The starting nanobody lay across a putative endonuclease, with its first two binding loops mainly against helices and its third along a strand and the loop that follows it. All structures and outcomes described here were predicted computationally, not measured by experiment.

Target sequence: MDKNKEEREVIKNNKTDDLHYIYMVECSDGSLYTGYTTDVERRLEEHNAGQGAKYTRGRIPVKLRHQESFKNRSQAQKREYEIKQLPRRKKEELID

Starting nanobody: EVQLVESGGGVVQPGGSLRLSCAASGFTFDVWTMSWVRQAPGKGPEWVSSIFAVTGTTLYADSVKGRFTISRDNSKNTLYLQMNSLRPEDTALYYCAKENPFGGKGAYSSQGTLVTVSS

Predicted complex (target, then binder):
Amino acid sequence: MDKNKEEREVIKNNKTDDLHYIYMVECSDGSLYTGYTTDVERRLEEHNAGQGAKYTRGRIPVKLRHQESFKNRSQAQKREYEIKQLPRRKKEELID
Amino acid sequence: EVQLVESGGGVVQPGGSLRLSCAASGFTFDVWTMSWVRQAPGKGPEWVSSIFAVTGTTLYADSVKGRFTISRDNSKNTLYLQMNSLRPEDTALYYCAKENPFGGKGAYSSQGTLVTVSS
């Protein structure tokens, strides 16, 4: 087996600081939505309960297709902005 | 398949410099945030630096700011870490990661390259 396929142990945050995430979901109509959160699992539940962003309302269920983590909100929001500017074809390259 | 191959590690005295490289294949390098992570003996992994794919925005852990410089060459699918003013506490296995490896799933890395800073 090629060891390059194995995931490394996830970095543990030894401080009390929360991590910050960007995520991308595929909506029920096939469109992609990128957002920011401090808790990806909770945010997906909010979307799928119809209590998420205006864009995803009426486009549920959503399915998580990509996420990235950061030490602070500013870092996450810079990446969120960068991903939002990508054409669909390039966004699809971020999906496993 | 995703492959990440690190090189450039070695033994160096305090105050010295090393340049690490990470050759990437099997994914679209020019859209992914790439990161360096290190793991010191007996410790958990520690994020070191990240660089965004399009904007080239660089991010650093406080412990390495001013001493380390992350860069990338999207035409060569290669990530770099220039490490200057090395200290004994920089001793670690260094590896690159396809995603920002904080707290998330899906980060991919390989064996890494060992950096030892000792007199």

Residues are numbered sequentially along each chain, not by an antibody scheme, and belong to the nanobody unless assigned to the target. In the first loop, Asp30 formed a salt bridge with target Lys90, while Val31 and Trp32 covered target Leu94. In the second, Phe52 rested against target Phe70, Lys78, Arg79 and Glu82, and both Val54 and Thr55 hydrogen-bonded to that glutamate. In the third, Asn100 and Phe102 made backbone hydrogen bonds to target Ser69.

Step 1, p.Phe52Tyr/p.Phe102Asn, was favored by the calculation. Tyr52 gave up target Phe70, kept the three helical neighbours and added a hydrogen bond to the backbone of target Gln75. Phe102 had covered target Leu19 and Ser69 through Lys71, whereas the small, polar Asn102 only grazed target Gln67. Elsewhere, Ala53 gained a backbone bond to target Glu82, and Thr33 lost its bonds to target Glu68 and Arg79. Neither mutation could be credited separately, and both passed into the incumbent, the best design so far.

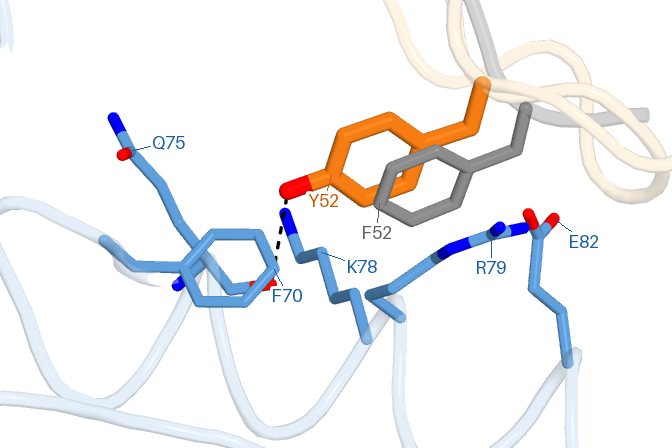
The p.Phe52Tyr site, with the old side chain gray, the new one orange, and target Phe70, Gln75, Lys78, Arg79 and Glu82 blue. Throughout, dashed lines are the polar contacts of just the one model drawn; the description keeps to bonds found in a majority of the models.

With p.Trp32Tyr/p.Thr55Ser in step 2, computed binding went down sharply. Trp32 had lain against target His66 and Leu94, and Thr55 had bonded to target Glu82. Both replacements offered less nonpolar surface, but the variant could not be placed reliably, so its contacts were unknown.

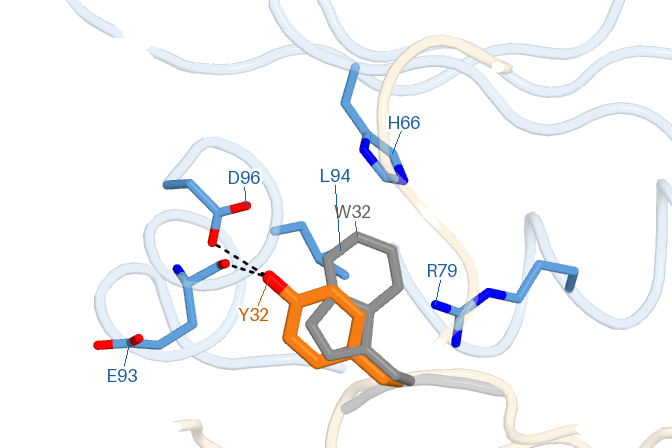
The p.Trp32Tyr site beside target His66, Glu93 and Leu94.

Step 3 introduced p.Ala53Leu/p.Tyr108Trp and was strongly disfavored. Ala53 had offered its backbone to target Glu82, while Tyr108 leaned on target Glu9 and Val10. Either larger side chain may have crowded the interface, though no dependable pose emerged to show it.

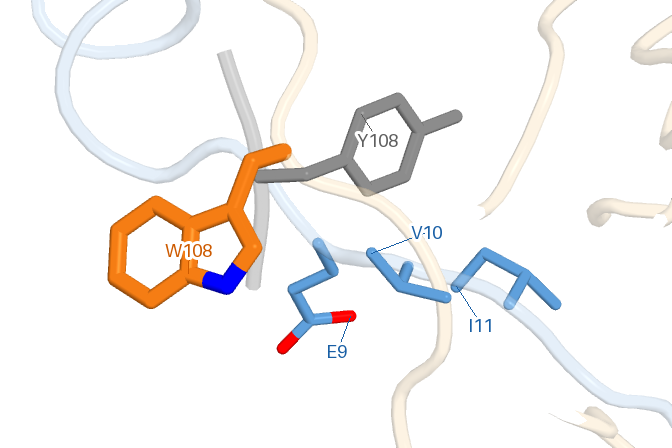
The p.Tyr108Trp mutation laid onto the earlier pose, near target Glu9, Val10 and Ile11.

In step 4, p.Thr55Asp alone sent computed binding far down. A hydroxyl that had donated a hydrogen bond to target Glu82 became a carboxylate, and the placement turned uncertain. Charge repulsion was a plausible cost in this particular background.

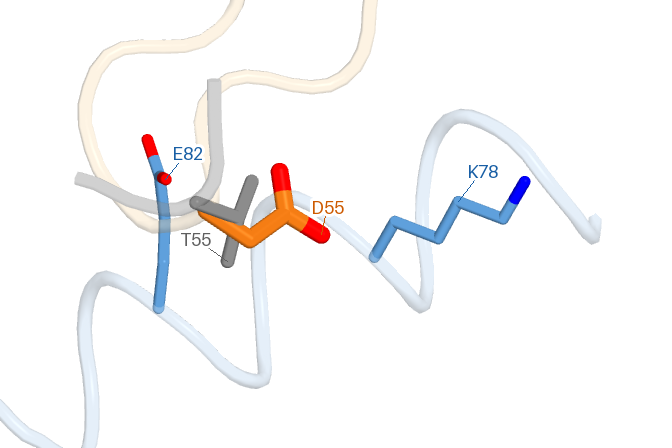
The p.Thr55Asp mutation overlaid on the earlier pose, with target Lys78 and Glu82.

Step 5 combined p.Tyr52Phe/p.Thr55Gly/p.Gly103Asn, which the calculation heavily disfavored. The nanobody shifted, and Phe52 regained target Phe70 but lacked the tyrosine's contacts with target Gln75 and Glu82. Gly55 scarcely reached the glutamate that threonine had held, and Asn103 found no lasting partner where glycine had brushed the target. A looser hold on target Glu82 may have contributed.

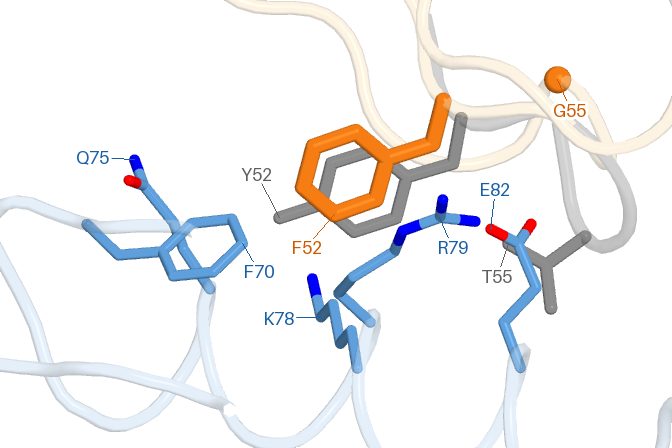
The p.Tyr52Phe/p.Thr55Gly sites with target Phe70, Gln75, Lys78, Arg79 and Glu82.

Step 6 tested p.Trp32Tyr by itself, and computed binding fell steeply. No trustworthy pose remained, so this mutation was damaging even without its partner from step 2. The broad indole probably covered target His66 and Leu94 in a way that a phenol could not.

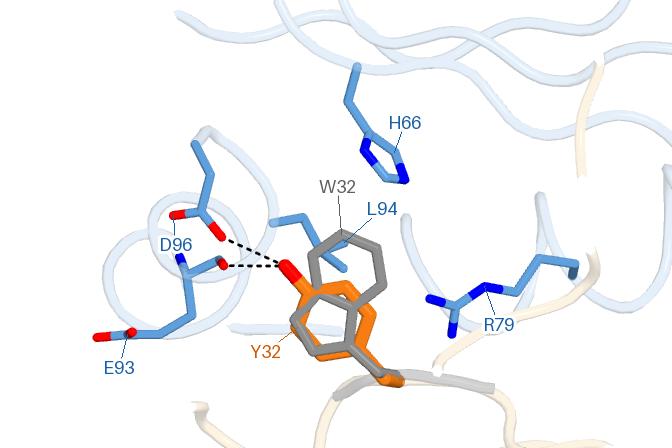
The p.Trp32Tyr mutation among target His66, Arg79, Glu93 and Leu94.

The mutation in step 7, p.Tyr52Gln, was strongly disfavored. Tyrosine had spread its ring across target Lys78, Arg79 and Glu82, and without it the complex was poorly defined. Glutamine could still form hydrogen bonds, suggesting that the ring was the important loss.

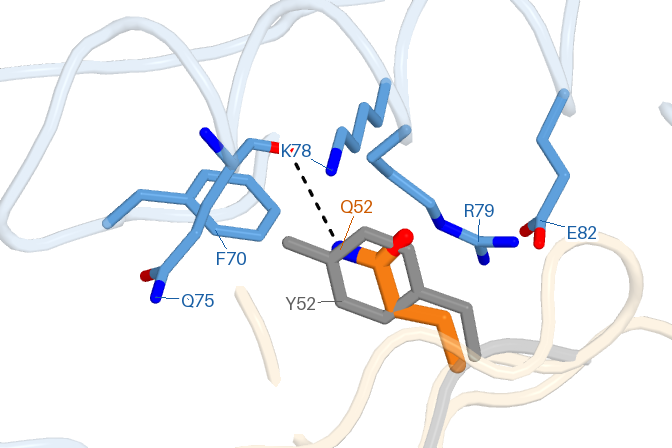
The p.Tyr52Gln site facing target Gln75, Lys78, Arg79 and Glu82.

For p.Tyr52Val in step 8, computed binding also dropped a long way. Again there was no reliable pose. Valine was hydrophobic but presumably too short to reach across the aliphatic stems of those charged target residues.

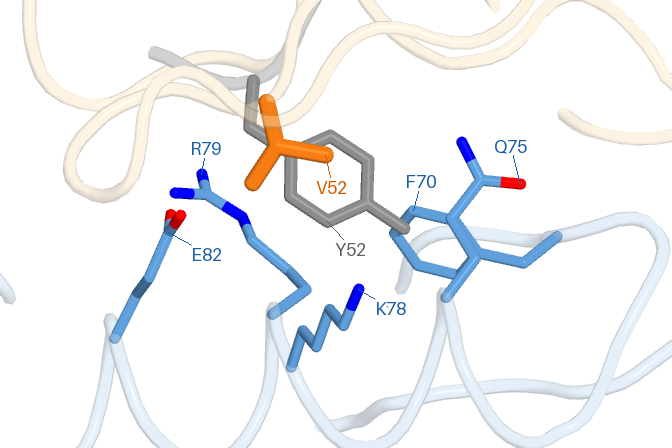
The p.Tyr52Val site with target Phe70, Lys78, Arg79 and Glu82.

Step 9 brought p.Thr33Ile/p.Tyr52Phe/p.Thr55Asp, and computed binding went up. In a shifted pose, Ile33 settled against target Phe70 and Arg79, where threonine had only skimmed the arginine. Phe52 kept the helical packing without the bond to target Gln75. Asp55 lost threonine's hydrogen bonds and sat near the like charge of target Glu82. The new nonpolar contact or the altered pose may have made acceptable the aspartate that was so costly in step 4. All three mutations entered the incumbent.

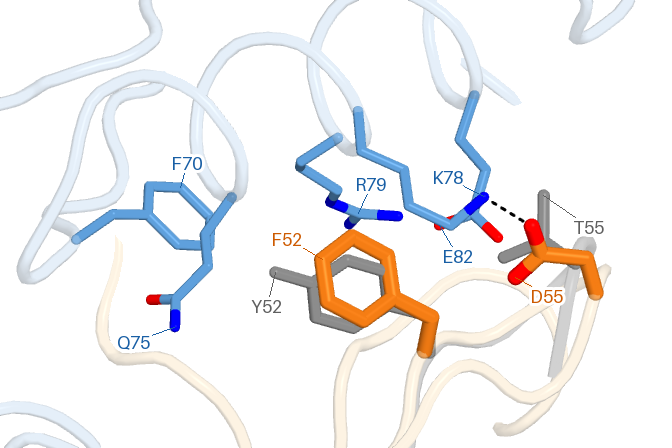
The p.Tyr52Phe/p.Thr55Asp sites beside target Phe70, Lys78, Arg79 and Glu82.

In step 10, p.Phe52Ala/p.Lys105His/p.Ala107Leu was disfavored by a wide margin. The variant had no well-defined placement. Neither Lys105 nor Ala107 had touched the target consistently, so removing the Phe52 ring from the helix was the likeliest cause, in keeping with steps 7 and 8.

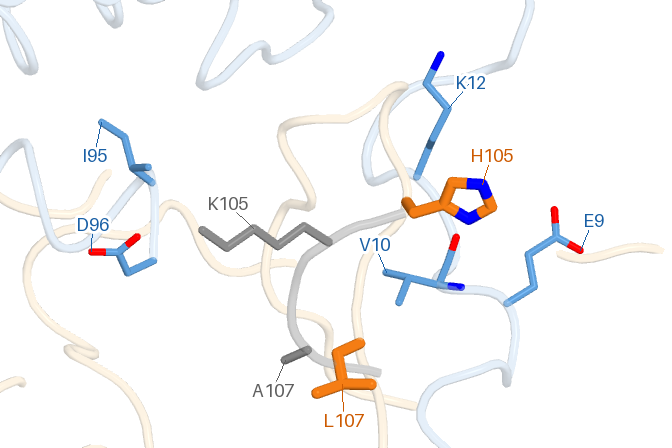
The p.Lys105His/p.Ala107Leu mutations laid onto the earlier pose, with target Glu9, Val10, Lys12, Ile95 and Asp96.

Step 11, p.Ile33Thr/p.Val54Leu, lowered computed binding greatly. It removed the isoleucine lying on target Phe70 and Arg79 and enlarged a valine already against target Glu82. Lost packing or crowding could each have been responsible, and the pose was too uncertain to separate them.

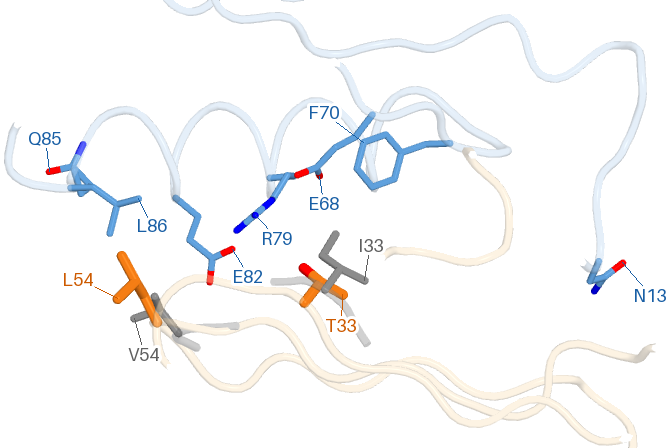
The p.Ile33Thr/p.Val54Leu sites near target Phe70, Arg79, Glu82 and Leu86.

The single mutation p.Asn100Met in step 12 was favored. Asn100 by then had no stable target contact, whereas methionine reached target Phe70, a natural partner for a flexible, sulfur-containing chain. The pose adjusted, and Asn102 came to rest on target Ser69 and bonded to its backbone. Both effects may have helped, and Met100 was carried forward.

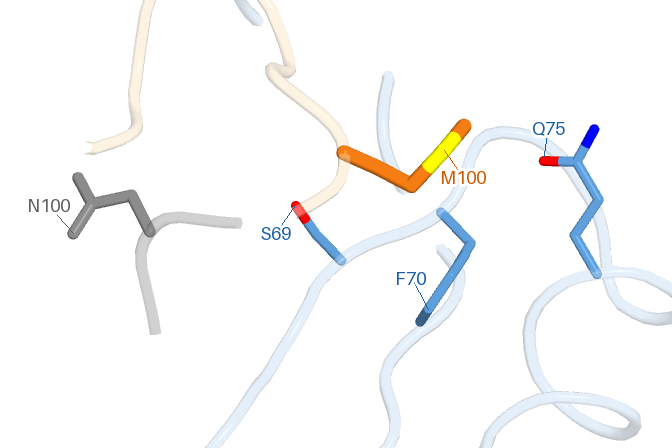
The p.Asn100Met site, with the old nanobody laid onto the new pose, beside target Ser69, Phe70 and Gln75.

After p.Ile33Phe/p.Gly103Asp in step 13, computed binding went far down. Phe33 touched target Phe70 and Arg79 as isoleucine had, while Asp103 held no partner where glycine had grazed target Asn13. The nanobody moved, however, and Asn102 lost its packing and backbone bond at target Ser69. Extra bulk at 33 or reduced flexibility at 103 could have displaced the loop.

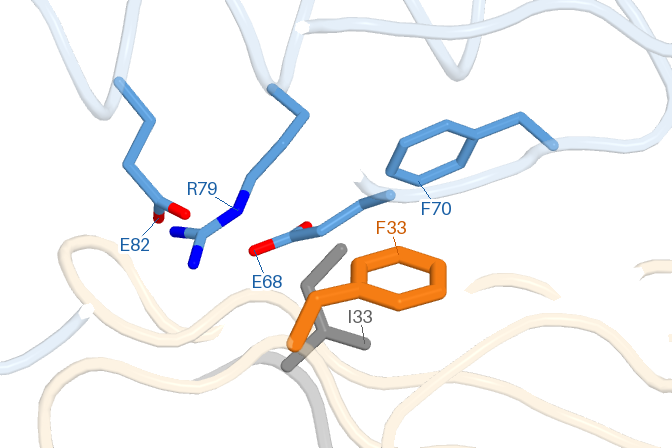
The p.Ile33Phe site with target Glu68, Phe70, Arg79 and Glu82.

Step 14 tried p.Asp30Tyr/p.Asn102His/p.Gly103Asp, and the calculation strongly disfavored it. The mutations removed the charge paired with target Lys90, replaced the amide at target Ser69 and again took away Gly103. Without a credible pose, the loss could not be apportioned.

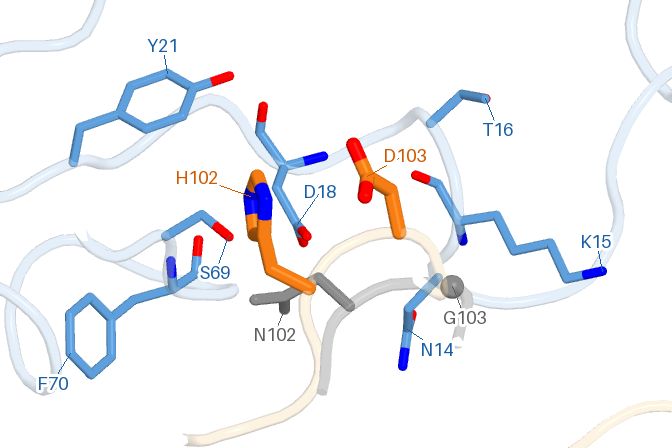
The p.Asn102His/p.Gly103Asp mutations overlaid on the earlier pose, near target Asn14, Asp18, Ser69 and Phe70.

With p.Met100Asp in step 15, computed binding declined sharply. Aspartate abandoned target Phe70 and only brushed target Ser69, and in the shifted pose Asn102 lost the contacts gained in step 12. A short, charged side chain appeared ill suited to this aromatic patch.

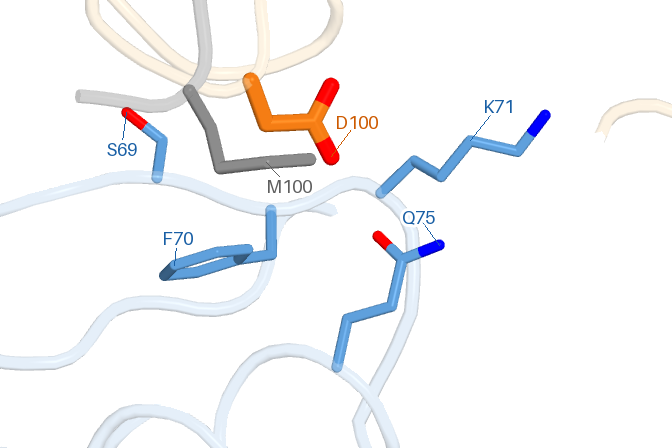
The p.Met100Asp site beside target Ser69, Phe70, Lys71 and Gln75.

Step 16, p.Val31Ile/p.Phe52Gln/p.Asn102Phe, was heavily disfavored. Ile31 kept most of valine's contacts, trading target Leu86 for Glu93. Phe102 spread over target Ile11, Leu19, Phe70 and Lys71 and still made a backbone bond to target Ser69. Gln52, though, only skimmed the helix, Ile33 lost its packing, and Asp55 lost a salt bridge that it made with target Lys78 in the incumbent. The wider third-loop contact apparently could not compensate for a loosened centre.

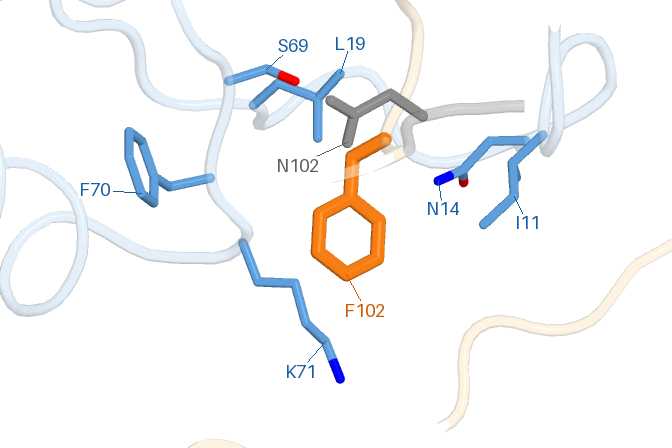
The p.Asn102Phe site, with the old nanobody laid onto the new pose, among target Ile11, Leu19, Ser69, Phe70 and Lys71.

The best design was therefore the incumbent from step 12, which differed from the start by p.Thr33Ile/p.Thr55Asp/p.Asn100Met/p.Phe102Asn. Its computed binding was far above that of the starting nanobody, and its interface was predicted with confidence.

Final nanobody: EVQLVESGGGVVQPGGSLRLSCAASGFTFDVWIMSWVRQAPGKGPEWVSSIFAVDGTTLYADSVKGRFTISRDNSKNTLYLQMNSLRPEDTALYYCAKEMPNGGKGAYSSQGTLVTVSS

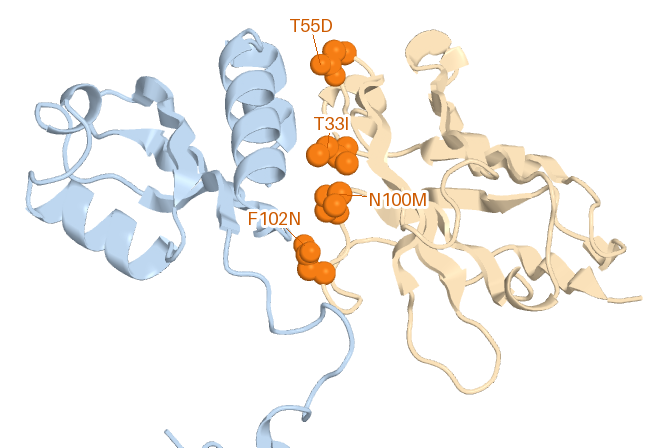
The whole final complex, with the target pale blue, the nanobody pale orange and side chains that differ from the start as orange spheres.

Overall, the predictions favored a nonpolar centre: an aromatic ring at 52 across target Lys78, Arg79 and Glu82, methionine at 100 on target Phe70, and probably isoleucine at 33, although that was never tested alone. Beside this centre they favored tryptophan at 32 over target His66 and Leu94. The preferred design had a polar rim, with Asp30 paired to target Lys90, the backbone at 53 and 54 bonded to target Glu82, and Asn102 bonded to target Ser69. Asp55, near both target Lys78 and Glu82, was acceptable only in company with other mutations. The calculations argued against a nonaromatic residue at 52, tyrosine at 32 and aspartate at 100 and, less certainly because other mutations always came along, against replacing Gly103 or enlarging 53 and 54.